Editing a minibinder against a bacterial RiboL-PSP-HEPN domain-containing protein

The target was a RiboL-PSP-HEPN domain-containing protein from bacteria.

Target sequence: MKSRQLNSQYQKITQLIKNTGISCGDNIELQGHWGKYICILAAGFLENAISEVYIPLVNSSSSPTVSNFTQKILEKIQNPKSSKFIEIAQSFKKEWGEELELFLSDENNRKDAIDSIMRNRHLIAHGKNTSISVVQVKEFLDKSVEVIDYIETQCGYNNSS

Starting minibinder sequence: MKKLTKKDKEKLKAYKKIIKIFSDYNKDPKSQELLKEMQKAYDEKDIKALKKAHNKFFKYKSS

Predicted starting complex, target first:
């Protein structure tokens, strides 16, 4: 990822994941609560990633007035499932939405990774039971980072010429 | 009033760690208020109240 802020947030989450044994030991109930907390952090990371990825493009491509409006819209997005990621990409460029949908729907299960994080966040928010584990969150998070990297490429951030 | 079991002491040790981590990552006033409630339950060694406060914090962070 190009964003220093996103890389910092990702590193903090991965460090918490690495510390699961030290923090929870063999206590299954506390490991469950740890997994829920990590899932919420991962969901918040994905929410933050949408604005962090697109705001530089908006700032470089439009007037301060249009940039300010667009930034406020992007920052209001909550609980972005994979369909919201596609919708936003498509709002910038139809081809970006179509390409992103294909990337999300391939054999690497990136759509399921984002949707699982967001579904489990919804269950946690309503006090419902979830079986999501720290290991699953790590897998889903890493696949979600691939989506963020892909969007950055669509925006031209990886093209330094 | 039951004595704290070895399992209860392990739960409390892990909750102490979780409260510190949550406090370090959640500096907004409402998170700090909910974490103070969790810390109070920890100080009283009331595992039932601790679990209830923990769920309240999660409900807030997930909304």
């Amino acid at each position: 990822m190009k964003s220093r802020q996103l890389n910092s947030q990702y590193q903090k989450i991965t460090q918490l994941i690495k510390n699961t044994g030290i923090s929870c030991g063999d206590n299954i109930e506390l490991q469950g609560h740890w997994g829920k907390y990590i899932c919420i952090l991962a969901a918040g990371f994905l929410e933050n990633a949408i604005s962090e990825v697109y705001i530089p493009l908006v700032n470089s491509s439009s007037s301060p007035t249009v940039s300010n409006f667009t930034q406020k819209i992007l920052e209001k997005i909550q609980n972005p499932k994979s369909s919201k990621f596609i919708e936003i990409a498509q709002s910038f460029k139809k081809e970006w939405g179509e390409e992103l949908e294909l990337f999300l729907s391939d054999e690497n299960n990136r759509k399921d990774a984002i949707d699982s994080i967001m579904r489990n966040r919804h269950l946690i928010a309503h006090g419902k039971n979830t079986s999501i584990s720290v290991v699953q969150v790590k897998e889903f998070l890493d696949k979600s980072v691939e989506v963020i990297d892909y969007i950055e490429t669509q925006c031209g951030y990886n093209n330094s010429s | 009033m039951k004595k704290l079991t070895k399992k209860d002491k392990e739960k409390l040790k892990a909750y102490k760690k979780i409260i510190k981590i949550f406090s370090d990552y959640n500096k907004d006033p409402k998170s700090q208020e909910l974490l103070k409630e969790m810390q109070k339950a920890y100080d009283e060694k009331d595992i039932k109240a601790l679990k209830k406060a923990h769920n309240k914090f999660f409900k807030y962070k997930s909304s």

All structures and binding outcomes here are computed predictions, with no affinity measurements behind them.

The first variant changed the binder's C-terminal Ser63 to Gln, and the predicted effect was positive. Ser63 had only grazed target Arg121 and Ala125, and Gln63 just brushed Arg121, so its own contacts explained little. The neighbouring binder Ser62 gained packing against target Ile40, which suggested that the end of the chain had settled differently. This variant became the working design.

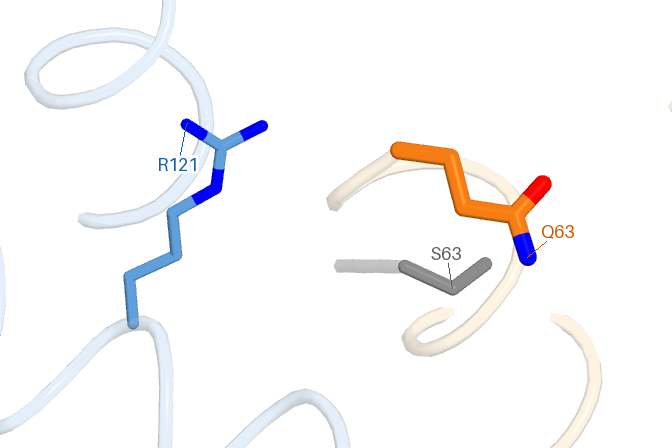
Ser63 to Gln near target Arg121, with the old side chain in gray, the new one in orange and target residues in blue. Only one of the repeated predictions is pictured each time, with dashes for its possible hydrogen bonds; some don't hold up in repeat predictions, and the text doesn't count them.

Next came His54 to Phe and Lys59 to Glu, both in the binder's third helix. The pair was predicted to strengthen binding greatly. His54 had packed against and hydrogen bonded to target His33, and Phe54 kept only the packing. Lys59 had been in marginal contact with target Ala125, whereas Glu59 rested against Gly127 in a target loop. In the binder's first helix, Tyr15 gained hydrogen bonds to target Glu29 and His33, while Ala14, Lys17 and Ile18 lost some packing. A larger, nonpolar ring may have suited His33, but neither edit could be credited alone. Both were carried forward.

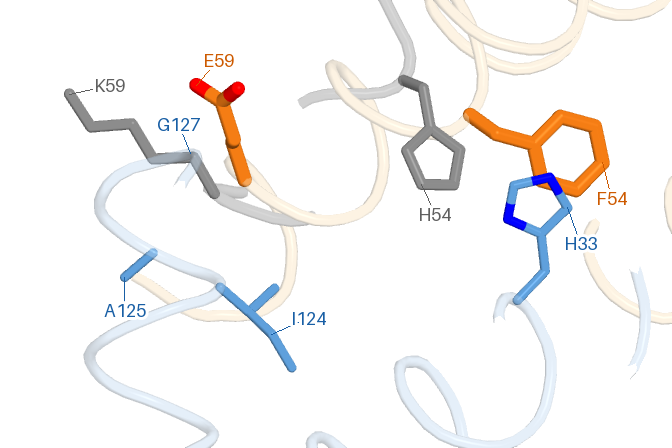
His54 to Phe and Lys59 to Glu, with target His33, Ile124, Ala125 and Gly127.

Combining Lys11 to Ser in the first helix with Phe58 to Asp in the third was expected to reduce affinity. Lys11 had formed a salt bridge with target Glu29, while Ser11 hardly reached target Ser23 and Leu30. Phe58 had lain against target His33, Lys36, Tyr37 and Ile40. Asp58 instead made a hydrogen bond to His33 and a salt bridge with Lys36, and the binder adopted a different pose. The new polar contacts apparently did not make up for what the two edits removed, and neither was kept.

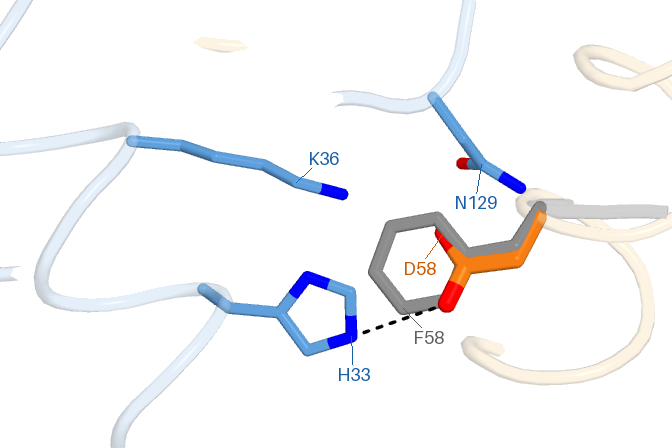
Phe58 to Asp with target His33, Lys36 and Asn129, the old binder laid onto the new pose.

A variant with Phe22 to Ile and Phe58 to Gln was expected to be a much weaker binder. It could not be placed reliably on the target, so there were no new contacts to read. In the working design, Phe22 in the first helix packed against target Trp34 and Tyr37, and Phe58 met Tyr37 from the third helix. Removing both rings probably took away much of the nonpolar surface covering this patch. The edits were dropped.

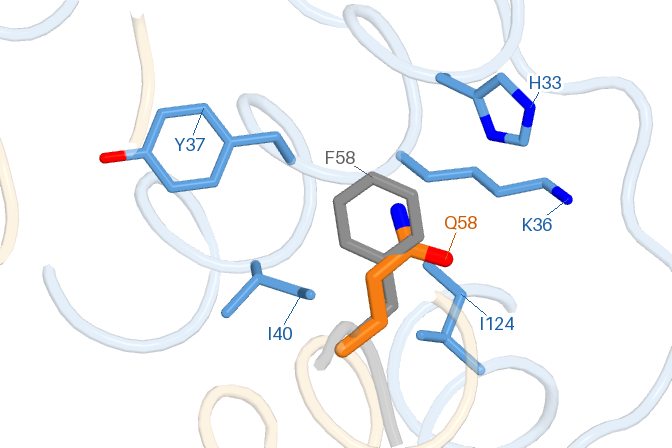
Phe58 to Gln, with target His33, Lys36, Tyr37, Ile40 and Ile124.

For Ala14 to Gly together with Tyr15 to Glu, the predicted effect was strongly negative, and no dependable binding pose emerged. Both first-helix residues had packed against target Leu30, and Tyr15 had also packed against target His33 and hydrogen bonded to it and to Glu29. Glycine has no side chain to pack and tends to destabilize helices, while glutamate would bring a negative charge close to Glu29. Either could have contributed, and the working design stayed as it was.

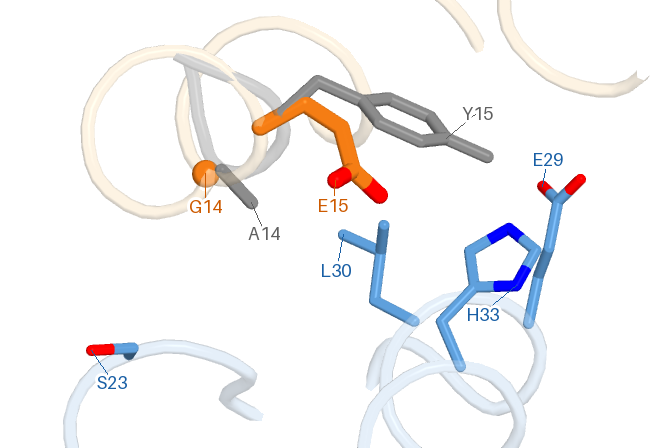
Tyr15 to Glu and Ala14 to Gly with target Ser23, Glu29, Leu30 and His33, the variant laid onto the earlier design's pose.

Ala14 to Val, made alone, was predicted to weaken binding. Valine packed against target Leu30 just as alanine had, so the contacts did not account for the loss. One possibility was that valine, which branches close to the backbone, sat less comfortably in the helix. The edit was not retained.

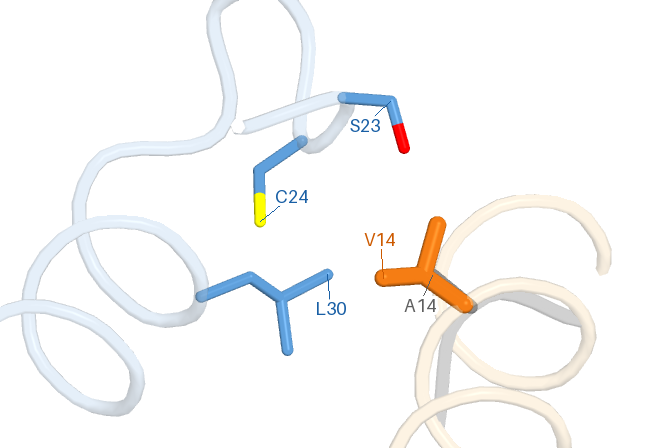
Ala14 to Val, with target Ser23, Cys24 and Leu30.

The following variant paired Lys11 to Val with Lys61 to Ser, near the end of the third helix, and was expected to be a weaker binder. Val11 gave up the salt bridge with target Glu29 for a glancing contact with target Asn27, and binder Tyr15 lost its hydrogen bond to Glu29. Ser61 still packed against target Ile40, as Lys61 had. Losing polar contacts without a replacement may have been the cost, though the edits were not separated. Both were set aside.

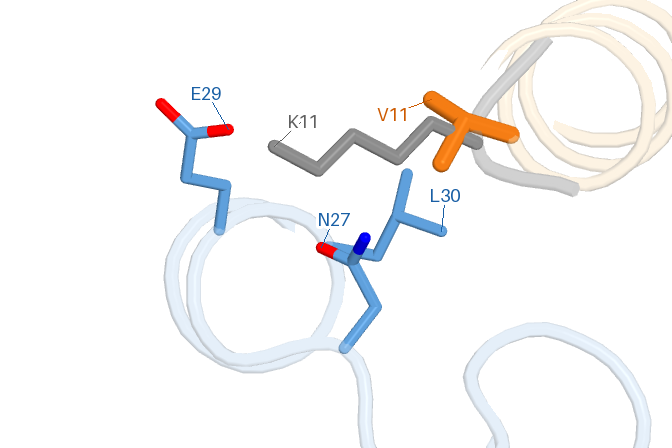
Lys11 to Val, with target Asn27, Glu29 and Leu30.

Phe58 to Leu with Glu59 to Lys was expected to reduce affinity sharply. Leu58 still packed against target Lys36, Tyr37 and Ile40 but no longer against His33. The restored Lys59 lost the contact with target Gly127 and only skimmed Ala125. Binder Lys61 also came away from target Ile40, although binder Tyr25 gained packing on target Leu16. The third helix seemed to fit less closely overall, and the working design kept Phe58 and Glu59.

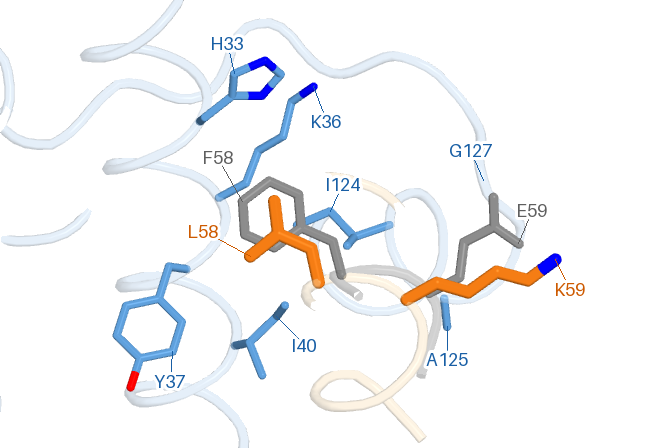
Phe58 to Leu and Glu59 to Lys, with target His33, Lys36, Tyr37, Ile40, Ile124, Ala125 and Gly127.

In the first helix, Ile21 to Pro and Phe22 to Glu were predicted to weaken binding severely, leaving the binder's position on the target uncertain. Both original residues had packed against target Trp34, and Phe22 against target Tyr37 as well. Proline interrupts a helix's backbone hydrogen bonding, and glutamate is costly to bury against aromatic rings, so both were plausible causes. Neither was carried forward.

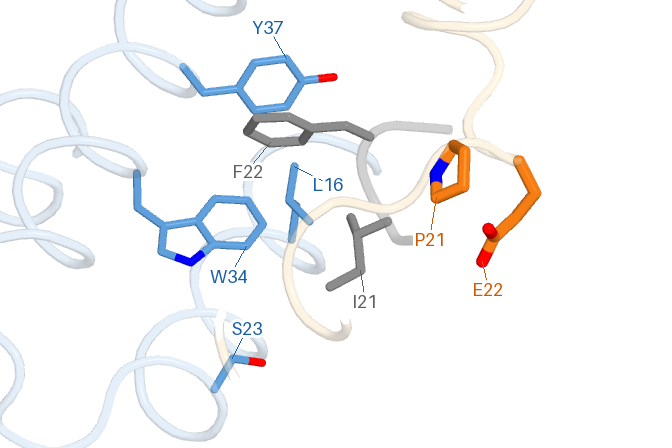
Phe22 to Glu and Ile21 to Pro with target Leu16, Ser23, Trp34 and Tyr37, the variant laid onto the earlier design's pose.

Lys11 to Thr and Ala14 to Leu together were expected to enhance affinity. Thr11 traded the salt bridge with target Glu29 for a hydrogen bond to Asn27 in a target loop, and Leu14 packed against target Leu30 as alanine had. Binder Tyr25 gained packing on target Leu16 and binder Asn55 a hydrogen bond to target Lys36, while Tyr15 lost its bond to Glu29. The Lys11 salt bridge was evidently replaceable. Leucine offers more nonpolar surface than alanine and suits a helix better than valine, which may have helped, but its share could not be separated from that of Thr11. Both entered the working design.

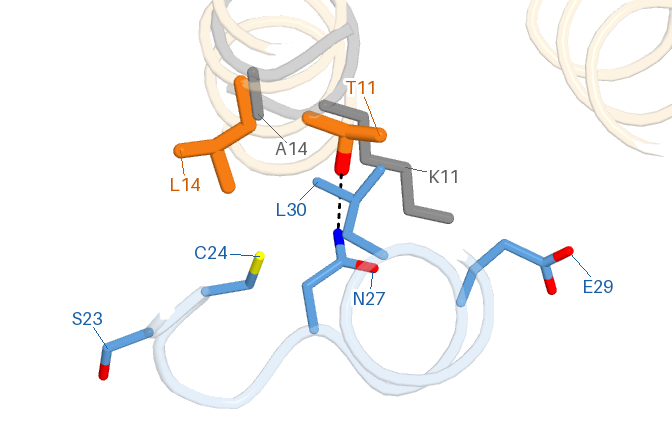
Ala14 to Leu and Lys11 to Thr, with target Ser23, Cys24, Asn27, Glu29 and Leu30.

The predicted effect of Ser62 to Ala, at the end of the third helix, was positive. Ala62 preserved the packing against target Ile40, Ile124 and Ala125, along with the hydrogen bond from its own backbone to target Arg121. It gave up serine's hydrogen bond to the backbone of Ala125. A small, nonpolar, helix-favoring residue probably suited these hydrophobic neighbours better than a hydroxyl did. The edit was kept.

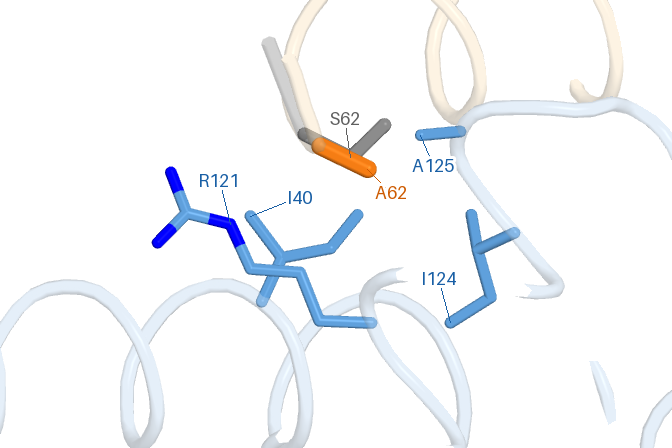
Ser62 to Ala, with target Ile40, Arg121, Ile124 and Ala125.

Lys51 to His, in the third helix, left predicted binding essentially unchanged. In the working design Lys51 packed against target Glu29. His51 did the same, hydrogen bonded to Glu29 and also packed against target His33, and binder Tyr15 regained its bond to Glu29. The added contacts brought no clear predicted benefit, so Lys51 stayed.

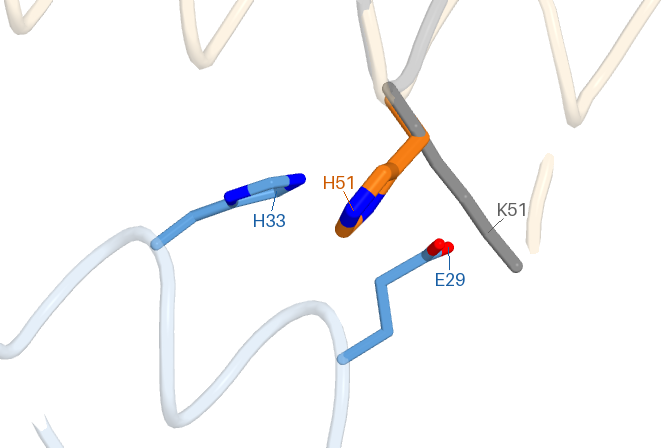
Lys51 to His, with target Glu29 and His33.

With Ile18 to Glu in the first helix and Phe58 to Leu, the variant was expected to be a far weaker binder. Glu18 kept isoleucine's packing against target Leu30 and Trp34 and added hydrogen bonds to target His33 and Trp34. Leu58 again lost contact with His33. Binder Leu14 gained packing on target Asn27, but hydrogen bonds from binder Tyr15 to His33 and from binder Asn55 to target Lys36 disappeared. Placing a carboxylate among nonpolar side chains may have cost more than its hydrogen bonds returned, on top of any loss at position 58. Both edits were discarded.

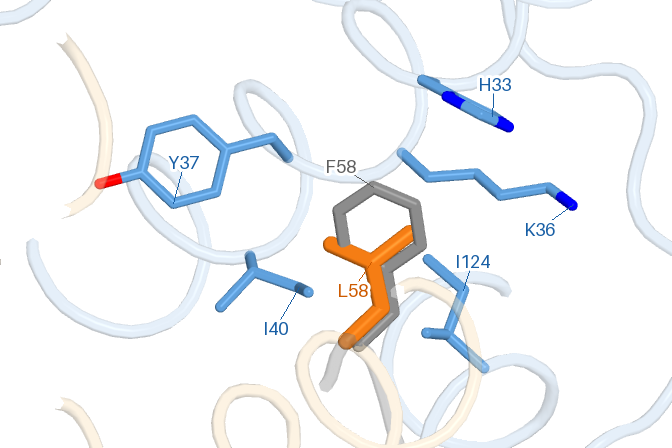
Phe58 to Leu, with target His33, Lys36, Tyr37, Ile40 and Ile124.

Tyr15 to Glu, this time with Lys61 to Trp, had a strongly negative predicted effect and yielded no trustworthy pose. Tyr15 had packed against target Leu30 and His33 and hydrogen bonded to His33, while Lys61 had rested on target Ile40. Both variants carrying Glu15 had now lost their pose, which pointed to a role for the tyrosine, although the bulky Trp61 could also have interfered. The working design was unchanged.

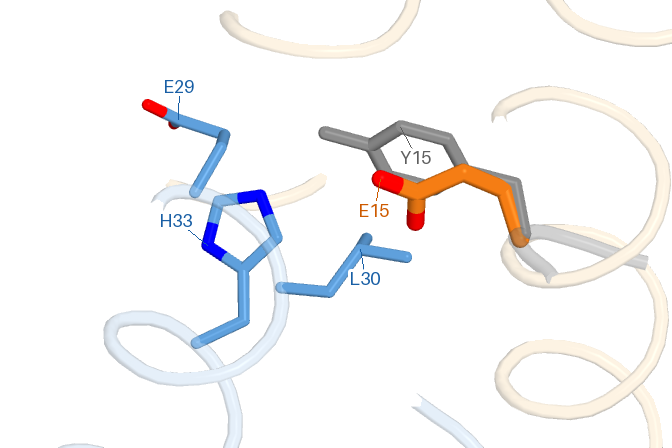
Tyr15 to Glu with target Glu29, Leu30 and His33, the variant laid onto the earlier design's pose.

Phe54 to Glu combined with Ala62 to Thr was predicted to weaken binding greatly, and the complex could not be modelled with confidence. Glutamate removed the ring that had lain against target His33. Threonine put a branched, polar side chain where alanine had fitted among target Ile40, Ile124 and Ala125. Either could have unsettled the third helix, and neither was adopted.

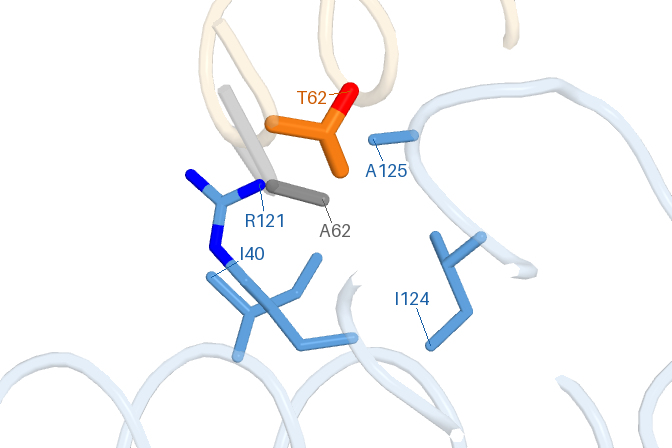
Ala62 to Thr, with target Ile40, Arg121, Ile124 and Ala125.

On its own, Phe58 to Leu was expected to reduce affinity. Here Leu58 retained all of phenylalanine's partners, target His33, Lys36, Tyr37 and Ile40, while binder Asn55 switched its hydrogen bond from Lys36 to His33. The broad, flat ring presumably filled the site better than leucine could. The predicted loss was milder than when Leu58 came with Lys59 or Glu18, suggesting that those edits had carried costs of their own. Phe58 was retained.

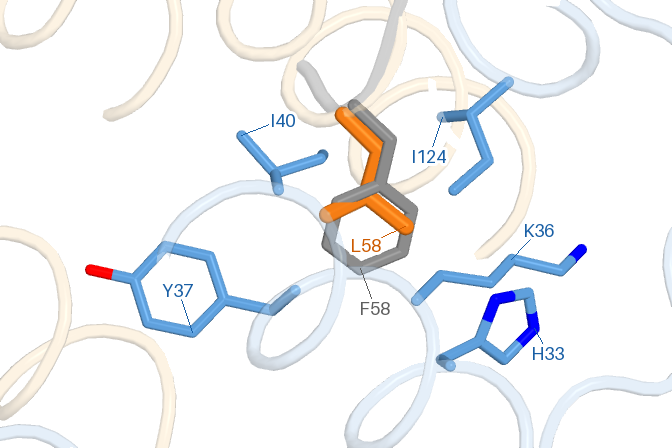
The single edit Phe58 to Leu, with target His33, Lys36, Tyr37, Ile40 and Ile124.

The best design overall carried Lys11 to Thr, Ala14 to Leu, His54 to Phe, Lys59 to Glu, Ser62 to Ala and Ser63 to Gln. It had a confidently modelled interface and was expected to be a much stronger binder than the starting design.

Final sequence: MKKLTKKDKETLKLYKKIIKIFSDYNKDPKSQELLKEMQKAYDEKDIKALKKAFNKFFEYKAQ

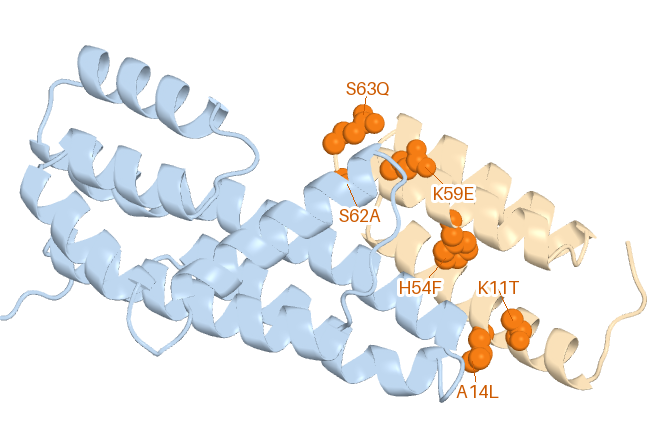
The whole final complex, with the target in pale blue, the binder in pale orange and side chains that differ from the start as orange spheres.

The predictions favored a binder that covered the target's helical surface from Leu30 to Ile40 with hydrophobic and aromatic side chains. From the binder's first helix, Leu14 met target Ser23, Cys24 and Leu30, Tyr15 met Leu30 and His33, and Ile18, Ile21 and Phe22 gathered around Trp34. From the third helix, Phe54 lay against target His33 and Phe58 spanned His33, Lys36, Tyr37 and Ile40. Single edits supported phenylalanine over leucine at binder position 58, alanine over serine at 62 beside target Ile40, Ile124 and Ala125, and glutamine over serine at 63. Evidence for the other favored residues came from paired edits or modelled contacts, including the polar residues around the edge, where binder Thr11, Asn26 and Asn55 hydrogen bonded to target Asn27, Tyr37 and Lys36, and binder Glu59 met target Gly127.

The predictions went against variants with acidic residues at binder positions 15, 18, 22, 54 or 58, with glycine or proline at the first-helix positions tried, or with valine at 14. Extra hydrogen bonds or salt bridges did not reliably improve predicted binding, which seemed to depend more on close nonpolar packing from intact helices.